Biochemist: The site on FtsQ, a cell division protein from Gammaproteobacteria, pairs an exposed strand edge with a partly greasy helix. How does a small protein satisfy the backbone polar groups of one while covering the hydrophobic side chains of the other?

The target sequence is: MRDGGRLPLSQFVLQGDLEYVQSSDVQGALSRILPLGTFMTQDVDELQQAVESLPWVANASIRKQWPNTVKVFVVEHHPMAVWNGNALLDDNAVVFQADVGGLHQQDQDIVRLYGPENSSQKVLDTWHKITPKIQALGLEITSVVLNDRQAWQLILDNGIR

The starting minibinder is: WQLYMFKDDDFYLFLFYNKDKKQAYVDLIDADDPKEAIKLFYEKFSKNYKEFASGINEDSLKKYFDKVKIN

This is the structural model for those sequences.
């Protein structure tokens, strides 16, 4: 069913290799900054910023395609770790505030990393550096903690079984 | 507890592991040779060991550093 005064979703084309971002999320984000029917006159940078405000979006690219189509290309965050219990960390150490409980099955066993504010890159780098050595001992890292005194603690398990 | 030391590229990785607790303490030490690395890690860890591993005293800490496993 279609409202006669609104632009339909067919004027937006969502592109990307997407697991978490849905077209309804993008439409919702864009609709908050635009009156219906004005997408083609809006500044591309404002459209991009609105889409990039979505939790799972790492980058967005906006192209206007005449006569009435806006193409939205989205790169999602890839969740590498749970950060401080209730946020996520991507493979560039960017912290993003997405629902940890909503992780799909392939992402549910990711490592748990903890550290002070602005230490996410240091903790991610350290986890990458130490993992091969720990695995060579037949151990699996389940948590890496950097505390306020810059000391490291690990929680370990006896392999993937 | 057991203490492991690994040489990697430009640093030494120390792993102080307790199998019963499934916990470890780790540090990466930038040093010229393994003897210097052990000294630096010992000095760093011994200043703060009460905060990291309750139940370890300085005398027992020395025993772990005398038994470092190089991998």

Structural biologist: Every structure and binding change here is a computed prediction, with nothing measured at the bench. The binder's third strand runs alongside the target's, with K22, A24 and V26 making backbone hydrogen bonds to target L156, L154 and W152. Binder Y4, F6, L13 and L15 cover the target helix around I130, K133, I134 and L137.

Biochemist: The first round is F41→Y, at a binder helix position with no stable target contact. What affinity change is expected?

Structural biologist: None to speak of. The tyrosine also makes no lasting contact, so its hydroxyl probably has nothing to offer. The starting design remains the baseline.

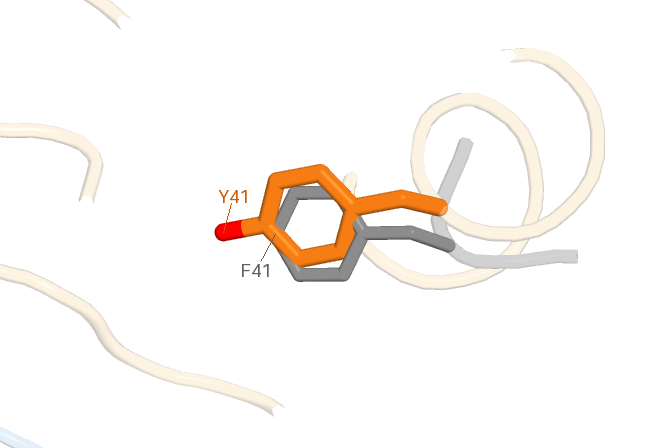
F41→Y, with no target residue close enough to draw; close-ups show old side chains in gray, new ones in orange and target residues in blue. The close-ups each come from a single predicted structure, whose polar contacts are dashed; only those that persist from model to model count as bonds in the text.

Biochemist: Next is N71→Q, at the binder's C-terminus, where asparagine has no steady partner. How does it compare with the baseline?

Structural biologist: It is predicted to bind better and becomes the baseline. Q71 rests against target L137, perhaps because the extra methylene lets it reach.

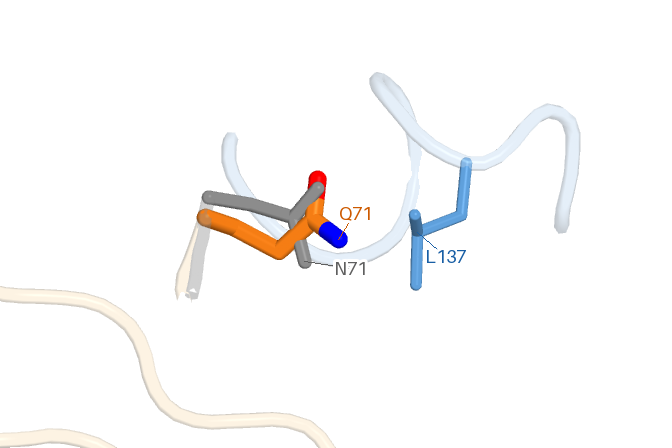
N71→Q with target L137.

Biochemist: Now K22→L and Q23→T, on the pairing strand. K22 has its backbone bond and a salt bridge to target D157, while Q23 now only grazes target L154. Does the binder hold on differently?

Structural biologist: Yes, the predicted hold is far better, and both mutations are kept. L22 retains the backbone bond and trades the salt bridge for packing on target N158, while T23 makes only light contacts. Binder F52 leaves target A151, but Y49 settles there and hydrogen-bonds to the backbone of target W152, against which V26 now packs too. Threonine favors strands, which may help seat this edge, but neither mutation can take sole credit.

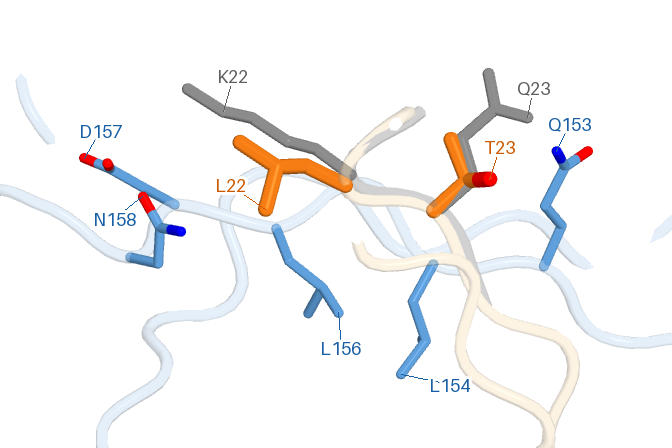
K22→L and Q23→T with target Q153, L154, L156, D157 and N158.

Biochemist: Take L13→E, A24→N, N48→W and E51→W. L13 lies on target I130 and K133, and A24 on L154. N48 brushes target R149 and A151, and E51 forms a salt bridge with R149. What change is expected?

Structural biologist: A large drop in predicted affinity, so the baseline stays. The binder has no reliable placement, leaving no contacts to interpret. Burying a charge and an amide among hydrophobic residues is plausibly costly, though the tryptophans could also contribute.

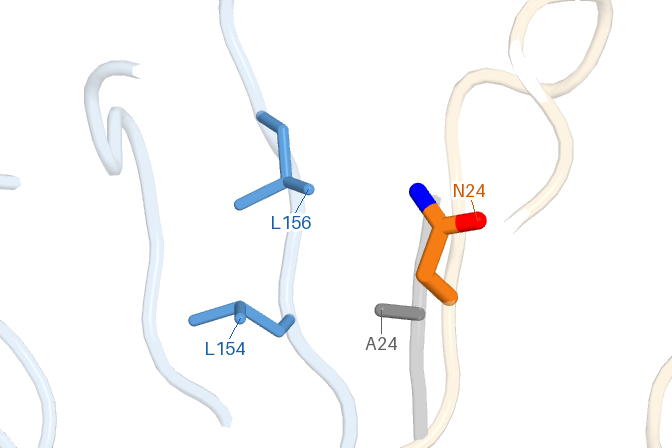
A24→N with target L154 and L156.

Biochemist: Binder L28, on the pairing strand, touches target K129. How does L28→F compare?

Structural biologist: Its predicted binding is comparable, and it is not kept. The ring reaches target T126, K129, I130 and W152, but binder Y25, V26 and Y49 each give up some packing. The gains and losses may cancel.

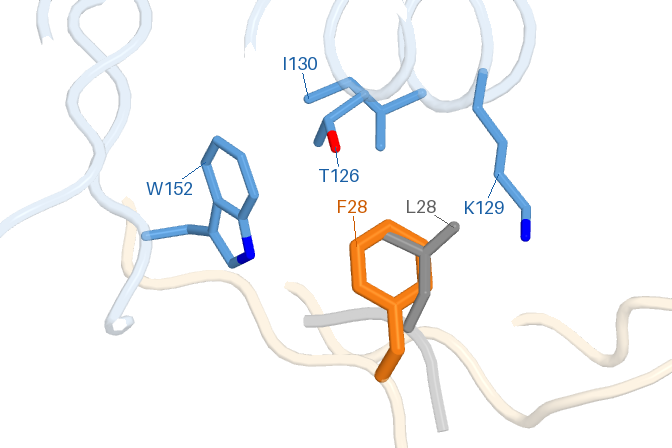
L28→F with target T126, K129, I130 and W152.

Biochemist: What about V26→A with N48→E? The valine packs against target I130, W152 and L154, and N48 skims R149 and A151. Is the hold any different?

Structural biologist: Not really, by the prediction, so the baseline stands. A26 packs only on L154 but keeps its backbone bond to W152, and E48 just grazes R149. The backbone pairing may matter more here than side-chain bulk.

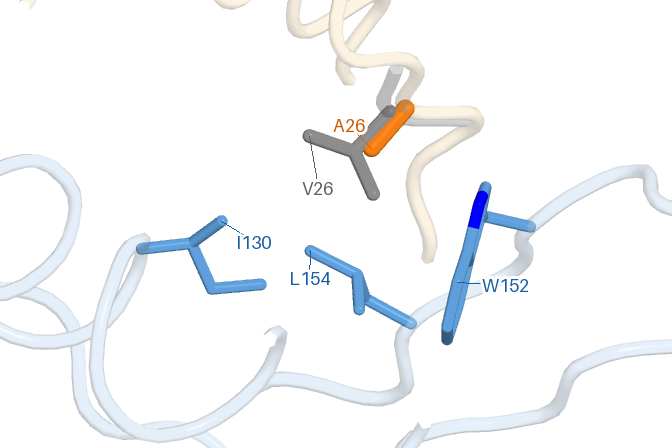
V26→A with target I130, W152 and L154.

Biochemist: This round combines A24→V, D27→A, Y49→R and F52→Y. A24 pairs with target L154, D27 brushes W152, Y49 engages A151 and W152, and F52 lightly touches N147 and R149. What happens to the expected affinity?

Structural biologist: It decreases, and the mutations are dropped. The binder adopts a different pose, where V24 loses the backbone bond and only grazes target L139. A27 and R49 have no stable partners, and Y52 packs on target L156 and bonds to its backbone. Crowding at 24 or losing the ring at 49 could unseat the strand, but the effects are not separated.

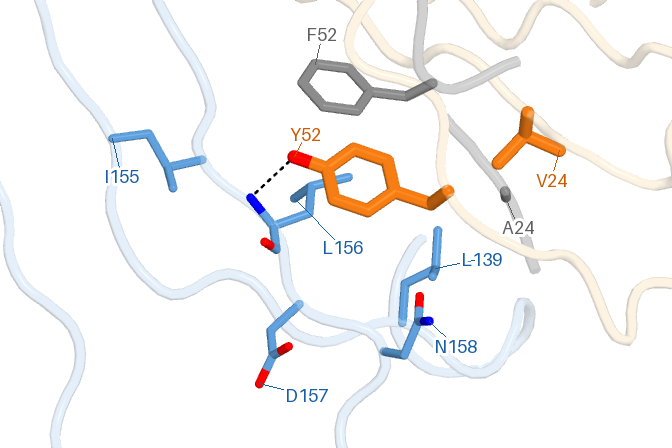
F52→Y and A24→V with target L139, I155, L156, D157 and N158, the old binder laid onto the new pose.

Biochemist: Then come D8→E, L22→N, D33→S and Y49→W. D8 skims target K133, L22 sits against N158, loop residue D33 has no steady partner, and Y49 lies on A151 and W152. How does this compare?

Structural biologist: It is modelled to bind comparably and is set aside. E8 forms a salt bridge with K133, N22 hydrogen-bonds to N158, and S33 stays unengaged. W49 keeps the packing without tyrosine's hydrogen bond, and binder E51 loses its salt bridge. The new polar contacts may simply offset the lost ones.

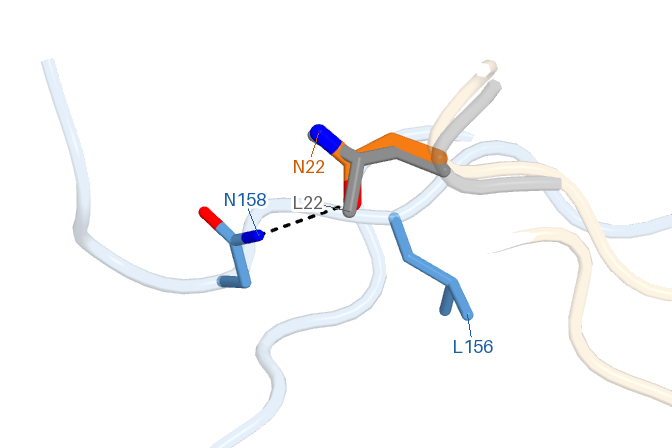
L22→N with target L156 and N158.

Biochemist: Consider Q2→E, F11→Y, L15→V and S46→L. Of these, only L15, on the second strand, has a steady contact, with target I134. Does the hold change?

Structural biologist: Yes, it is predicted to hold on better, and this becomes the baseline. V15 still packs on I134, Y11 brushes target K129, and E2 and L46 have no lasting contact. The contacts do not explain the gain. Valine suits strands and leucine suits helices, so a better-organized binder is one possibility.

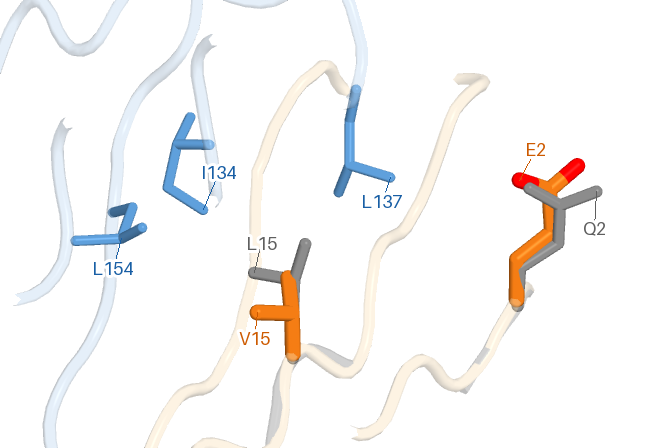
L15→V and Q2→E with target I134, L137 and L154.

Biochemist: L13→F enlarges the residue covering target I130 and K133. What is the expected affinity change?

Structural biologist: Little or none, so leucine stays. F13 extends to target I134, while binder A24 stops packing on L154. The patch seems to accept a larger hydrophobe without rewarding it.

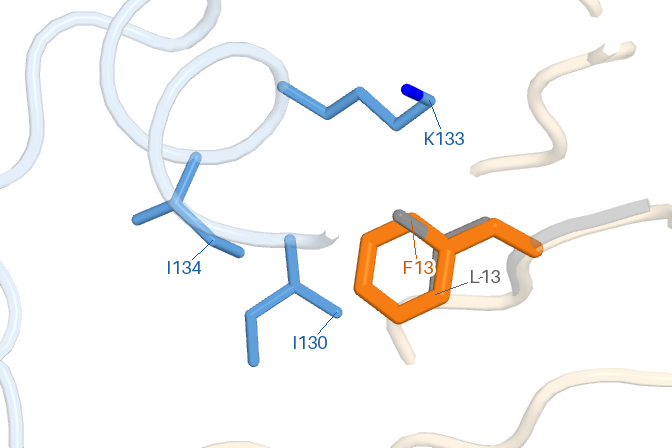
L13→F with target I130, K133 and I134.

Biochemist: Binder Y25, on the pairing strand, leans on target Q153. How does Y25→W compare?

Structural biologist: Predicted binding is similar, and tyrosine is retained. The indole spreads over target A151, W152 and Q153, and binder K47 gains a hydrogen bond with R149. Why these additions bring no benefit is unclear.

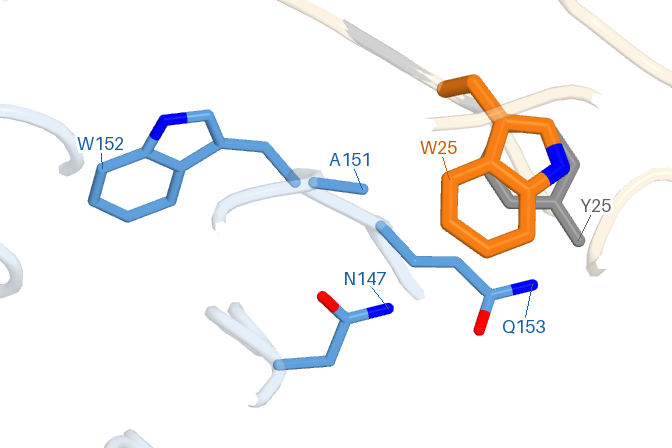
Y25→W with target N147, A151, W152 and Q153.

Biochemist: L22 bonds to target L156 through its backbone and packs on N158. Does L22→Q alter the hold?

Structural biologist: Not in the prediction, so the baseline is unchanged. Q22 keeps both contacts and adds a hydrogen bond to the N158 backbone. That bond may merely replace one with water.

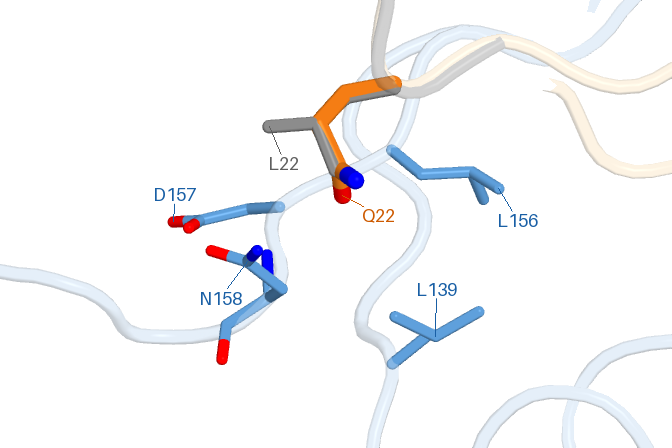
L22→Q with target L139, L156, D157 and N158.

Biochemist: Now L22→G, T23→V, F41→Y and Y49→F. L22 contacts target L156 and N158, T23 skims the target strand, F41 has no steady partner, and Y49 packs on A151 and W152 and bonds to the latter's backbone. What is expected?

Structural biologist: A large decrease in predicted affinity, and none of it is kept. G22 retains only the backbone bond, V23 touches lightly, and Y41 stays unengaged. F49 keeps A151 but loses both the packing and the hydrogen bond with W152. That loss is a plausible cause, though glycine could also loosen the strand.

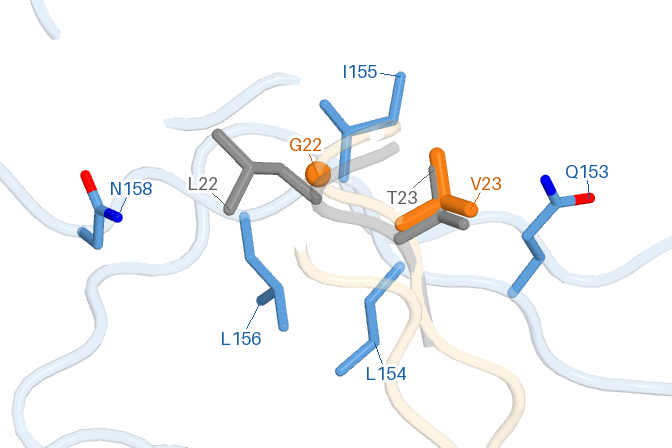
L22→G and T23→V with target Q153, L154, I155, L156 and N158.

Biochemist: Next are F6→I, D8→S, L22→F and N48→L. F6 covers target K133 and L137, and L22 packs on N158. D8 grazes K133, as N48 does R149 and A151. How does the variant compare?

Structural biologist: It is predicted to bind about equally and is not adopted. I6, S8 and F22 keep their predecessors' contacts, while L48 packs more fully on R149 and A151. Position 6 may just need a hydrophobe, aromatic or not.

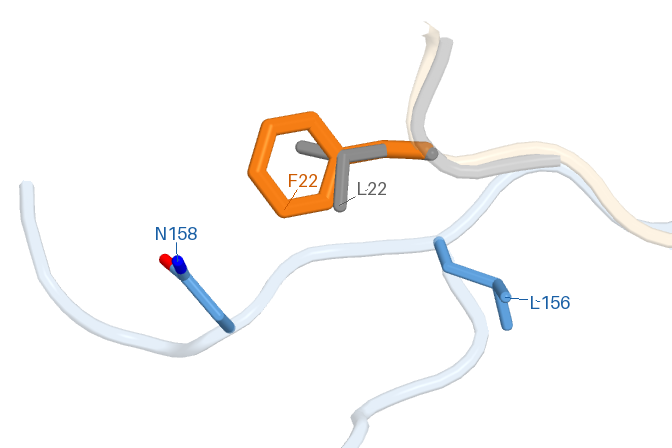
L22→F with target L156 and N158.

Biochemist: Here L22→G and T23→V, with the same starting contacts along the target strand, join D33→S and I70→E, in binder loops without stable target partners. Is the hold different?

Structural biologist: No, the predicted hold is much as before, and the baseline stays. G22 keeps its backbone bond, V23 skims the strand, and neither loop residue engages. Since the glycine and valine are tolerated here, and F41→Y was neutral in an earlier background, suspicion for the previous large drop falls on Y49→F, although it is never tested alone.

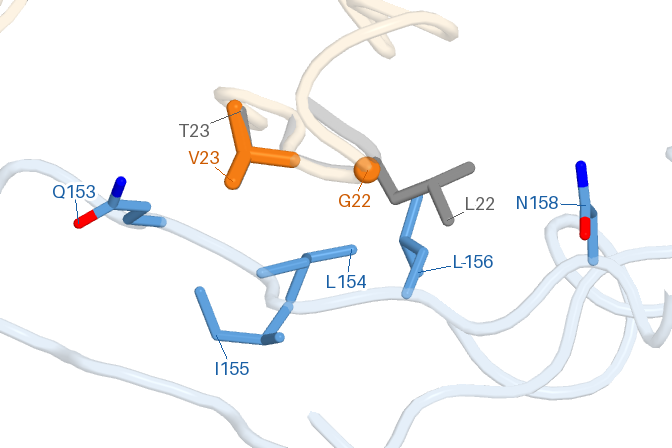
L22→G and T23→V with target Q153, L154, I155, L156 and N158.

Biochemist: And T23→V by itself? The threonine lightly touches target Q153, L154 and L156. What affinity change is expected?

Structural biologist: None of note, so threonine stays. Valine makes the same glancing contacts and brushes target I155 too. Both are beta-branched, suggesting that shape matters more here than the hydroxyl.

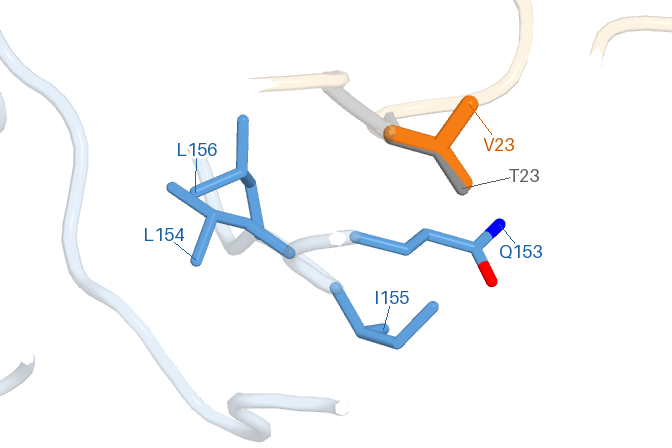
T23→V with target Q153, L154, I155 and L156.

Biochemist: Which design comes out best?

Structural biologist: The one carrying Q2→E, F11→Y, L15→V, K22→L, Q23→T, S46→L and N71→Q. It is predicted to bind far better than the start, with a confidently modelled interface, although Q71's contact with target L137 does not persist there.

Its sequence is: WELYMFKDDDYYLFVFYNKDKLTAYVDLIDADDPKEAIKLFYEKFLKNYKEFASGINEDSLKKYFDKVKIQ

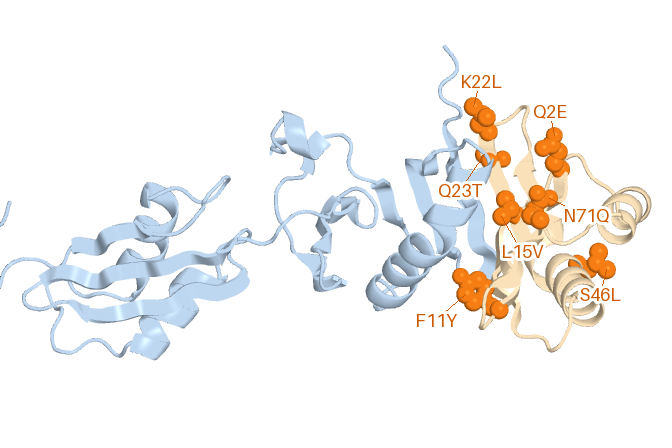
The final complex, with the target in pale blue, the binder in pale orange and side chains differing from the start as orange spheres.

Biochemist: So what does this target want from a binder?

Structural biologist: The predictions favor a strand whose positions 22, 24 and 26 pair with the backbone of target L156, L154 and W152. Position 22 accepts many side chains, 23 does well with a beta-branched one, and 26 takes valine or alanine. Alanine is the safest choice at 24, since both larger replacements appear in variants that fare worse.

They also favor hydrophobic cover from binder positions 4, 6, 13 and 15 over target I130, K133, I134 and L137, with Y17 on L139 and L156. Position 49 seems to need an aromatic that reaches both A151 and W152, as tyrosine and tryptophan do.

The changes to avoid, all inferred from combined mutations, are a charge at 13, bulk at 24, and phenylalanine or arginine at 49. Larger rings at 13, 25 and 28 add contacts but bring no predicted gain.